Scientist: The target is a nucleotidyltransferase from Actinomycetes: MRATIDGTVIAEAPENDLVKIEGNWYFPPAAVTDGALSQSPTAYTCPWKGAAQYFDVVTPSGTRKDGAWSYPDLKPSAVERVGRDFAGYVAFSPGVTVGD

The starting nanobody is: QVQLVESGGGSVQAGGSLRLSCAASGNTALIFIMGWFRQGPGKEREGVASISLTDGSTYYTDSVKGRFTISQDNAKNTIYLQMNSLKPEDTAMYFCAGRSYSSSLLVTAETFDYWGRGTQVTVSS

Co-folded model of the target and the binder:
């Protein structure tokens, strides 16, 4: 599984290492390409996952504001609901293509 | 991929001071907690101190409170451990560690994702 934007691979991992939640693929943080993300001050709190951290996606062709997010302070109840611990895993906005 | 590189270890007499540094590189935007662990001769690795890169909150194990101070730079890519009033019992290999989530400041090794190679601290009497 690869996350790609403007011809640049920004994350890659075997599908079994990913978690799919509400239609979004979540990549382990180790799978994210070095330098692909920069922290964004955009705030959002999901009622059941907790506070999100947003990131700008940085590529040689430019920067996409808020193109990715994670839940670094994931609620324990979210782990139970999903059946996997995905704290700190990274998901991407629709402008990023996720596929094989 | 995060790389952690420790420096500042060495030999010092009891009562002396040392300052350890840990420089992080790679996907540092995904690190939310950094900390220090140590492993003395014949002992299990133990947590020493941690810091939240989000809000600057700190934690210290009881044996180092008041003697050691963990801090971070403005870019949050480097943390420090200022070690004062060193004792022979502080002799250990000191490891920098990083965590990709922020739910606790407690220094439990199983919860840390990234590790440095360590730097030796030797305190002679």
């Amino acid at each position: 599984m690869r996350a790609t934007i403007d011809g640049t691979v920004i994350a890659e991992a075997p599908e079994n290492d990913l978690v799919k939640i509400e239609g979004n693929w979540y990549f382990p943080p180790a799978a994210v390409t070095d330098g692909a993300l920069s922290q964004s001050p955009t705030a959002y709190t999901c009622p059941w996952k907790g506070a999100a951290q947003y990131f700008d996606v940085v590529t040689p062709s430019g920067t996409r504001k808020d193109g990715a997010w994670s839940y670094p302070d994931l609620k324990p109840s979210a782990v139970e609901r999903v059946g996997r611990d995905f704290a700190g895993y990274v998901a991407f906005s629709p402008g990023v293509t996720v596929g094989d | 991929q995060v790389q952690l590189v420790e420096s500042g270890g060495g030999s010092v007499q009891a009562g002396g001071s040392l300052r350890l540094s840990c420089a992080a590189s790679g996907n540092t935007a995904l690190i939310f907690i950094m900390g220090w662990f140590r492993q003395g001769p014949g002992k299990e690795r133990e947590g020493v101190a941690s810091i939240s890169l989000t809000d600057g909150s700190t934690y210290y194990t009881d044996s180092v409170k008041g003697r050691f101070t963990i801090s971070q730079d403005n870019a949050k890519n480097t943390i420090y451990l200022q070690m004062n009033s060193l004792k022979p019992e502080d002799t250990a290999m000191y490891f920098c560690a990083g965590r990709s989530y922020s739910s606790s400041l407690l220094v439990t090794a199983e919860t840390f994702d990234y590790w440095g190679r360590g730097t030796q601290v030797t305190v002679s009497s």

Colleague: The complexes of target and binder are models, so every binding outcome is a prediction rather than a measurement.

Scientist: Numbering each chain sequentially, what do the binder's CDR1 mutations L30F and F32L do?

Colleague: Predicted affinity decreases. In the starting design, binder L30 nestles among target P29, V32, L37, F55 and V90, while binder F32 rests against target Q53 and P72. The mutant has no reliable placement. A ring may crowd that hydrophobic patch, or leucine may cover less than F32 does.

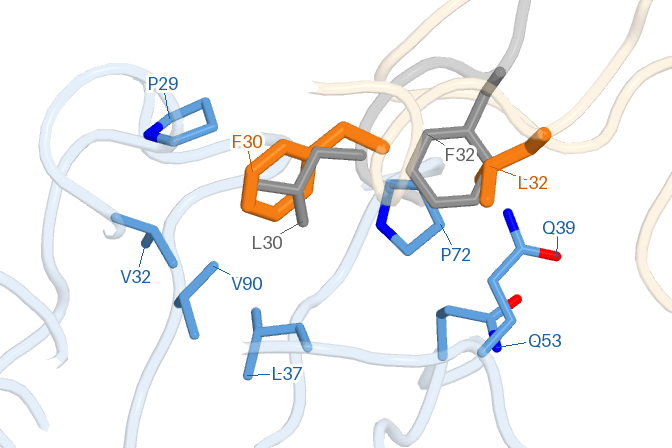
L30F and F32L near target P29, L37, Q53 and P72, with old side chains gray, new ones orange and target residues blue. Each close-up shows one of several predicted models, with close polar atoms joined by dashes; a bond that most other predictions lack is treated as absent in the text.

Scientist: What about F32L with Y101A in CDR3?

Colleague: This design is predicted to bind worse, and its position is uncertain. Binder Y101 normally lies against target P72 and A87. Both mutations remove rings beside that proline, plausibly costing the close packing that aromatics offer it.

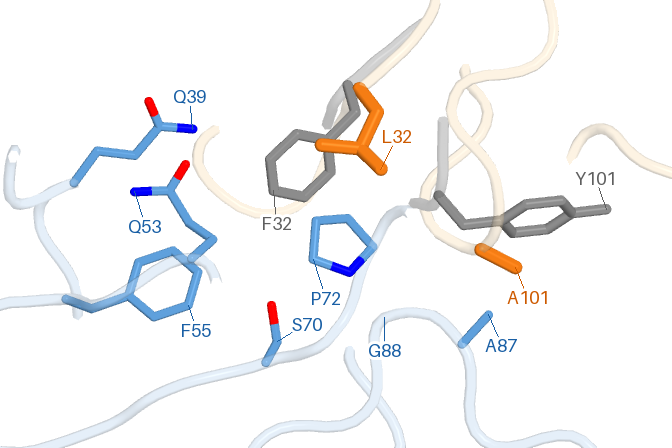
F32L and Y101A, overlaid on the earlier pose, near target Q53, P72 and A87.

Scientist: And L30F with S100K and S103T in CDR3?

Colleague: Predicted affinity falls, with no dependable pose. Besides replacing the buried leucine, this puts a charge where binder S100 meets target P29, and branches S103, which only grazes target P72 and D73. Any of these could be responsible.

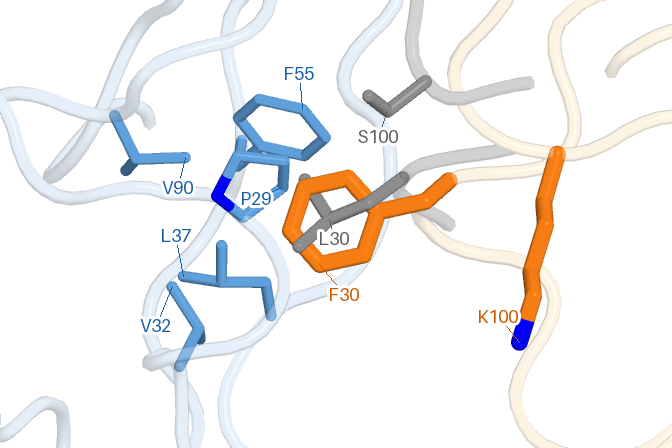
L30F and S100K near target P29, V32, L37 and F55.

Scientist: How do F32S and S102D fare?

Colleague: They are predicted to bind worse, leaving the arrangement unresolved. Binder S102 makes a backbone-to-backbone hydrogen bond with target P72, so aspartate there might be repelled by neighboring target D73. Serine at 32 also gives up the ring.

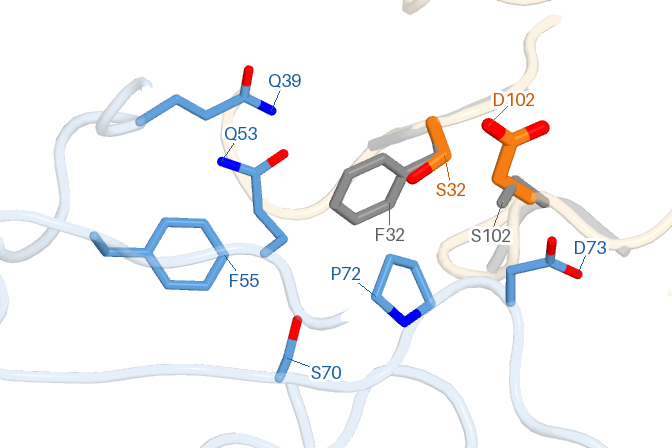
S102D and F32S, overlaid on the earlier pose, near target Q53, P72 and D73.

Scientist: Suppose we combine L30I, Y101F and S103E.

Colleague: Predicted affinity drops, and the model cannot place the binder confidently. Isoleucine reshapes the side chain in the hydrophobic patch, phenylalanine lacks the tyrosine's hydroxyl, and glutamate adds negative charge near target D73. Their effects cannot be separated.

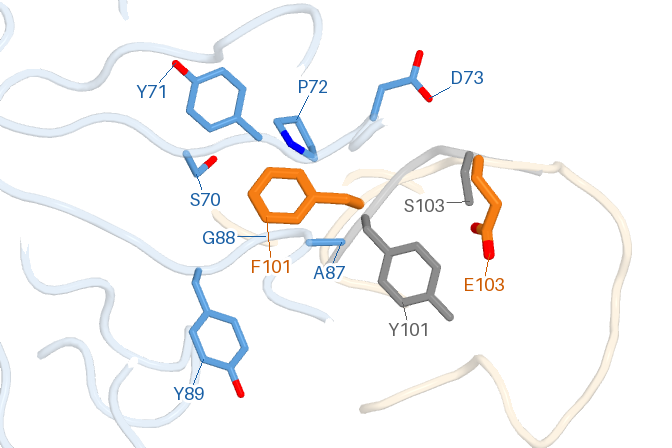
S103E and Y101F, overlaid on the earlier pose, near target P72, D73 and A87.

Scientist: What happens with S102R and S103G?

Colleague: Predicted affinity increases, and this becomes the baseline. Binder R102 keeps the backbone bond to target P72, lies along P72 and D73, forms a salt bridge with D73 and hydrogen-bonds to target Q53. Binder G103 makes no lasting contact, while binder N27 gains packing against target V32. The charge pairing is a likely contributor, though the mutations come together.

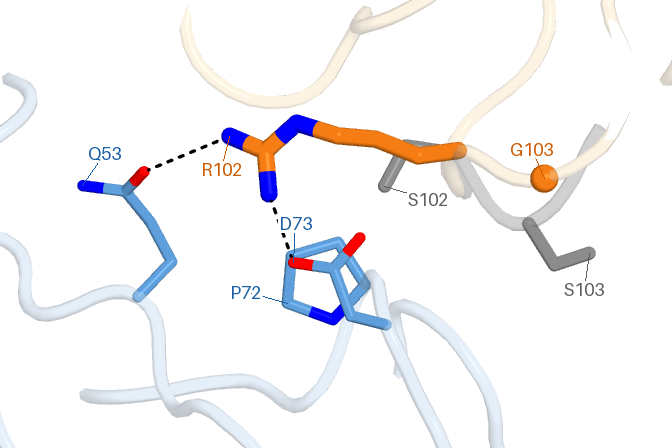
S102R and S103G near target Q53, P72 and D73.

Scientist: On that baseline, what about S100Y and D113A in CDR3?

Colleague: The pair is predicted to bind better, and both carry forward. Where the serine meets only target P29, binder Y100 also reaches target A87, perhaps burying more nonpolar surface. Binder position 113 has no steady contact either way, though losing its charge could matter.

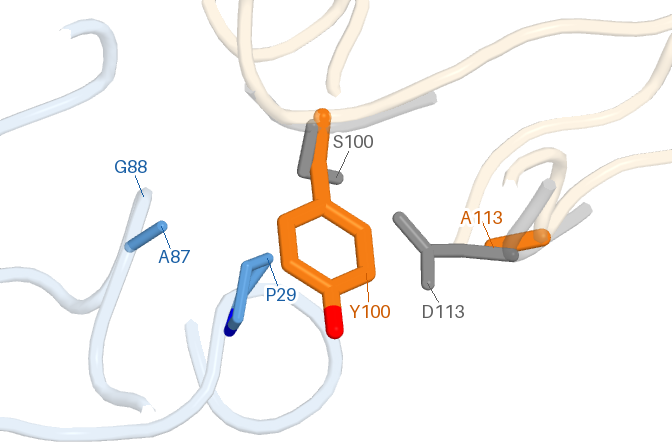
S100Y and D113A, with target P29, A87 and G88.

Scientist: And A29F in CDR1 with S104P in CDR3?

Colleague: Predicted affinity decreases sharply, with no trustworthy pose. Binder A29 sits against target L37 and hydrogen-bonds through its backbone to target Q39. A ring may not fit so near that strand. Binder S104 makes no steady contact, but proline could distort its loop.

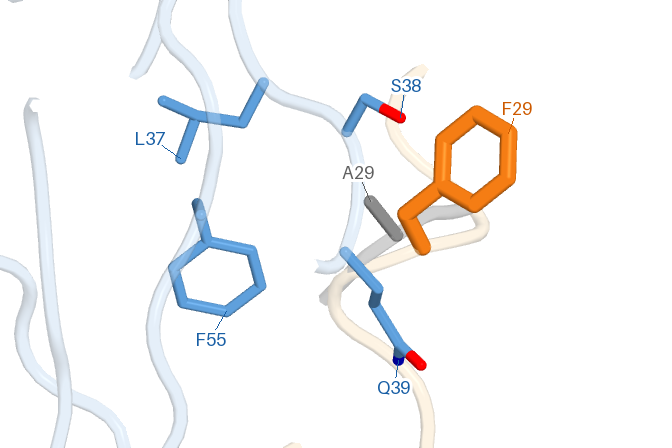
A29F beside target L37, S38, Q39 and F55.

Scientist: What do T54I in CDR2, Y100G and G103S do?

Colleague: This design is predicted to bind far worse and lacks a settled position. Glycine removes the ring covering target P29 and A87 and may loosen CDR3. Binder T54 and G103 have no steady contacts, but indirect effects remain possible.

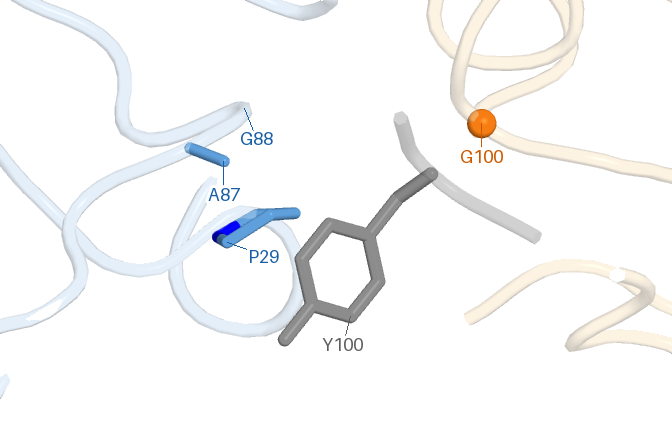
Y100G near target P29, A87 and G88.

Scientist: How about L30W, F32W and Y101K?

Colleague: Predicted affinity falls steeply, and the docking is unreliable. The tryptophans may overfill the spaces at the target's hydrophobic patch and beside its Q53, while lysine puts a flexible, charged chain where a ring meets target P72 and A87.

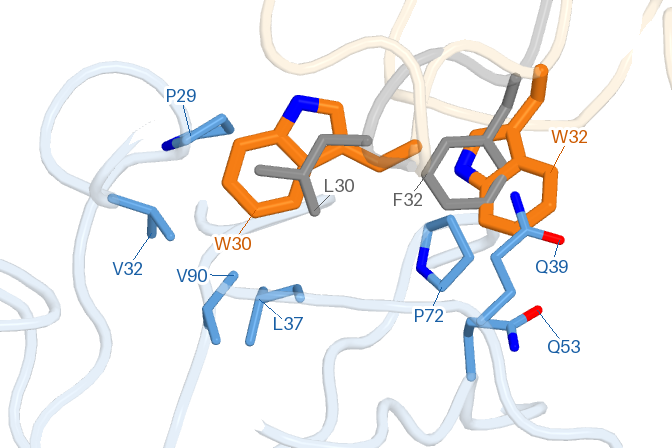
L30W and F32W near target P29, L37, Q53 and P72.

Scientist: And I31E in CDR1 with Y101L?

Colleague: They are predicted to bind much worse, without a credible pose. Binder I31 only brushes target Q39, so contacts say little about the glutamate. Leucine keeps position 101 nonpolar, but may not match the tyrosine's flat face against target P72.

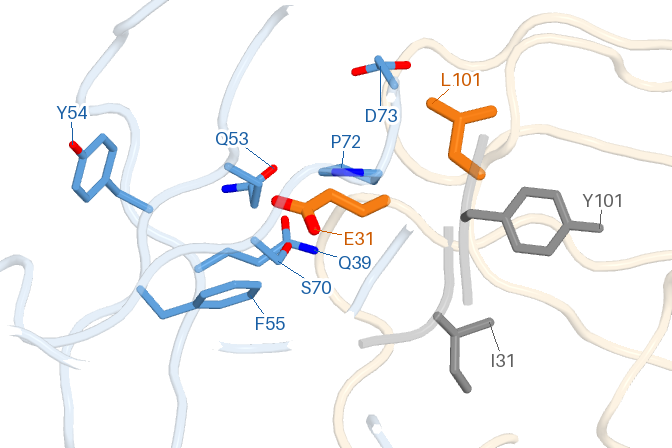
Y101L and I31E, overlaid on the earlier pose, near target Q39, F55 and P72.

Scientist: What comes of T54N with V107G and Y114M in CDR3?

Colleague: Predicted affinity increases, making this the baseline. The contacts do not explain why. None of the new residues steadily touches the target, and binder Y114's faint contact with target P29 disappears. Binder Y100 also loses target A87, and binder R102 loses its hydrogen bond to target Q53, so those interactions appear dispensable.

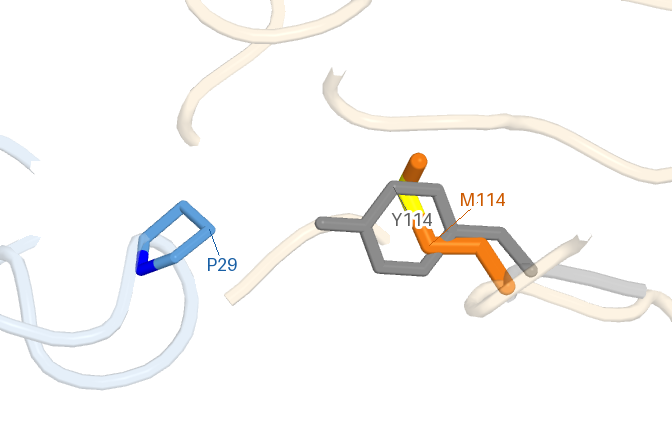
Y114M with target P29.

Scientist: What about Y100P and R102K?

Colleague: That design is predicted to bind far worse. Binder P100 still meets target P29, and binder K102 keeps the backbone bond to target P72 and the packing along P72 and D73. The salt bridge is gone, however. Arginine's broad charged tip may reach the aspartate better than lysine's, though proline could also strain CDR3.

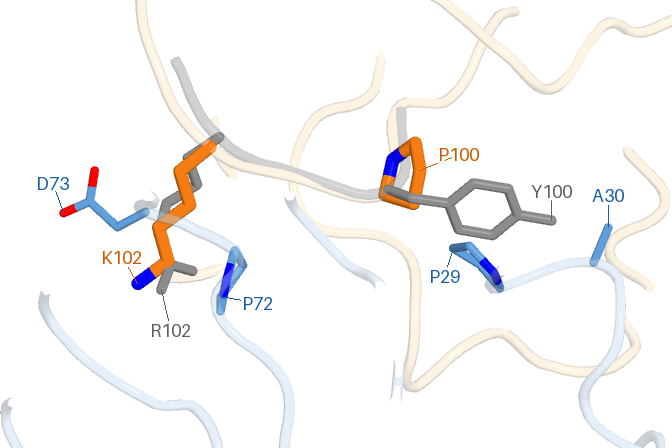
R102K and Y100P near target P29, P72 and D73.

Scientist: And I33V in CDR1 with T108R in CDR3?

Colleague: Predicted affinity rises, and both join the baseline. Neither position has a steady target contact before or after, so any reason, such as altered loop support, is speculative.

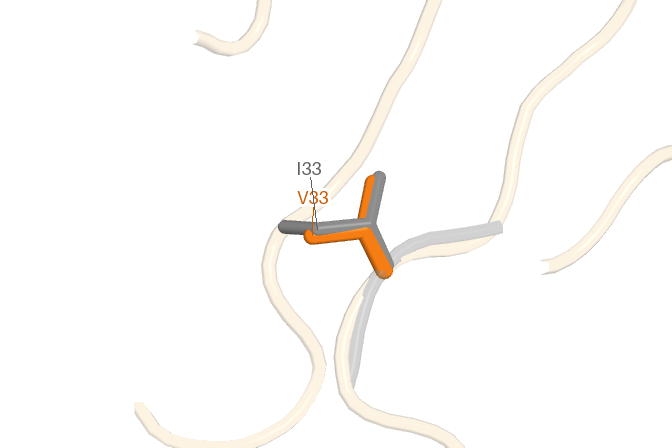
I33V, with no target residue close enough to draw.

Scientist: How do G103S and A109P in CDR3 compare?

Colleague: Predicted affinity is about the same, so the baseline stands. Binder G103's light touch on target P72 goes, and position 109 stays out of contact. Binder N27 loses a hydrogen bond to target T33's backbone, and binder A29 loses packing with target S38 and F55, at no evident net cost.

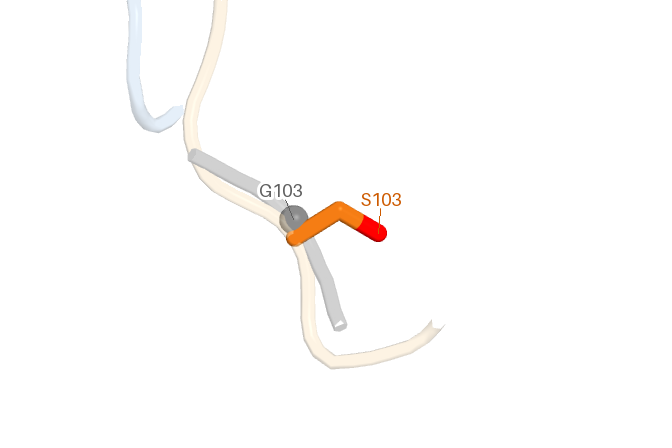
G103S, with no target residue near enough to show.

Scientist: What happens with S52R in CDR2 and R102S?

Colleague: The pair is predicted to bind worse. Binder S102 retains the backbone bond to target P72 but loses the packing and the salt bridge to target D73. Binder R52 makes no steady contact. This suggests that arginine helps through its placement at 102, rather than through overall charge.

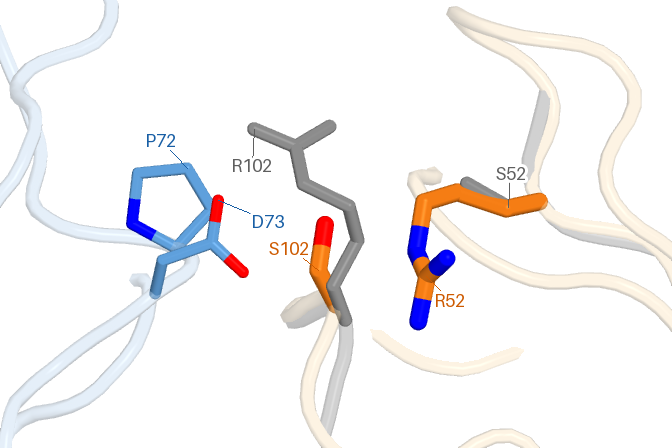
R102S and S52R, with target P72 and D73.

Scientist: And G26R with I31Y, both in CDR1?

Colleague: Predicted affinity decreases greatly, and no convincing pose emerges. Binder G26 and I31 only skim target D34 and Q39, respectively. Those contacts explain little, but either replacement might disturb the loop carrying L30 and F32.

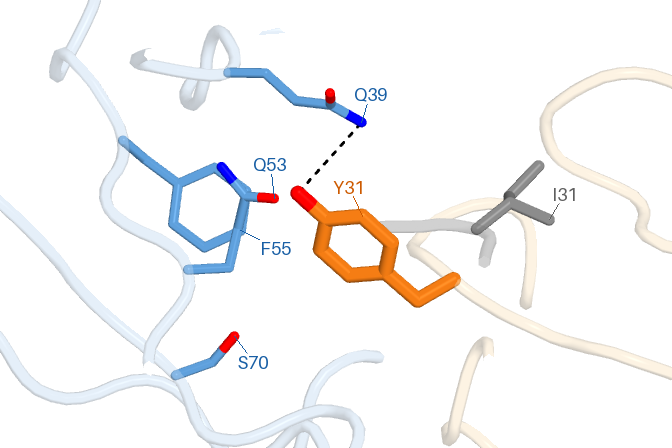
I31Y near target Q39, Q53, F55 and S70.

Scientist: What about D55G in CDR2 with G103S?

Colleague: Predicted affinity is essentially unchanged, and the baseline stays. Binder S103 now hydrogen-bonds to the backbones of target P72 and L74 and lies against D73 and L74. Binder position 55 remains out of contact, and binder A29 loses target S38. Extra contacts need not improve a prediction.

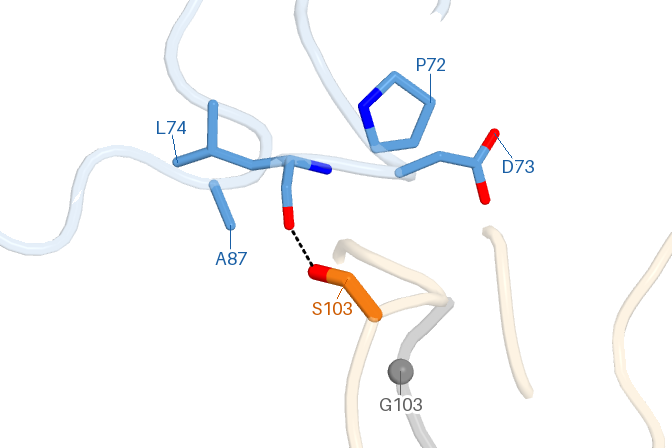
G103S near target P72, D73 and L74.

Scientist: Which design is best overall?

Colleague: The one carrying I33V, T54N, S100Y, S102R, S103G, V107G, T108R, D113A and Y114M. It is predicted to bind far better than the start, with a confidently modeled interface.

Its sequence is: QVQLVESGGGSVQAGGSLRLSCAASGNTALIFVMGWFRQGPGKEREGVASISLNDGSTYYTDSVKGRFTISQDNAKNTIYLQMNSLKPEDTAMYFCAGRYYRGSLLGRAETFAMWGRGTQVTVSS

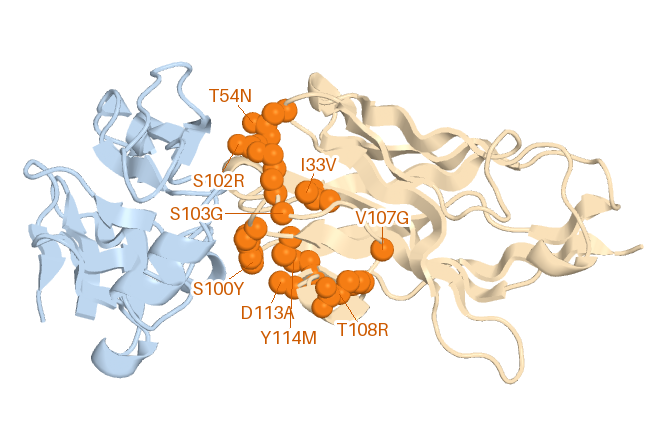
The final complex, with the target pale blue, the binder pale orange and side chains that differ from the start as orange spheres.

Scientist: So what does this target want from a binder?

Colleague: In CDR1, the predictions favor leucine at 30 for the hydrophobic patch of target P29, V32, L37, F55 and V90, and phenylalanine at 32 against target Q53 and P72. They favor keeping a small alanine at 29, its backbone bonded to target Q39, and asparagine at 27, bonded to the backbone of target V32, T33 and G35. Binder Q1 adds a backbone hydrogen bond to target D34.

In CDR3, they favor tyrosine at 100 against target P29, tyrosine at 101 against target P72 and A87, and arginine at 102, pairing with target D73 while its backbone holds P72. Binder position 103 tolerates glycine or serine.

Since every design combines mutations, individual preferences are inferred. Still, the predictions argue against bulk at binder 29, replacing L30, I31, F32 or Y101, glycine or proline at 100, giving up arginine at 102, and acidic side chains near target D73.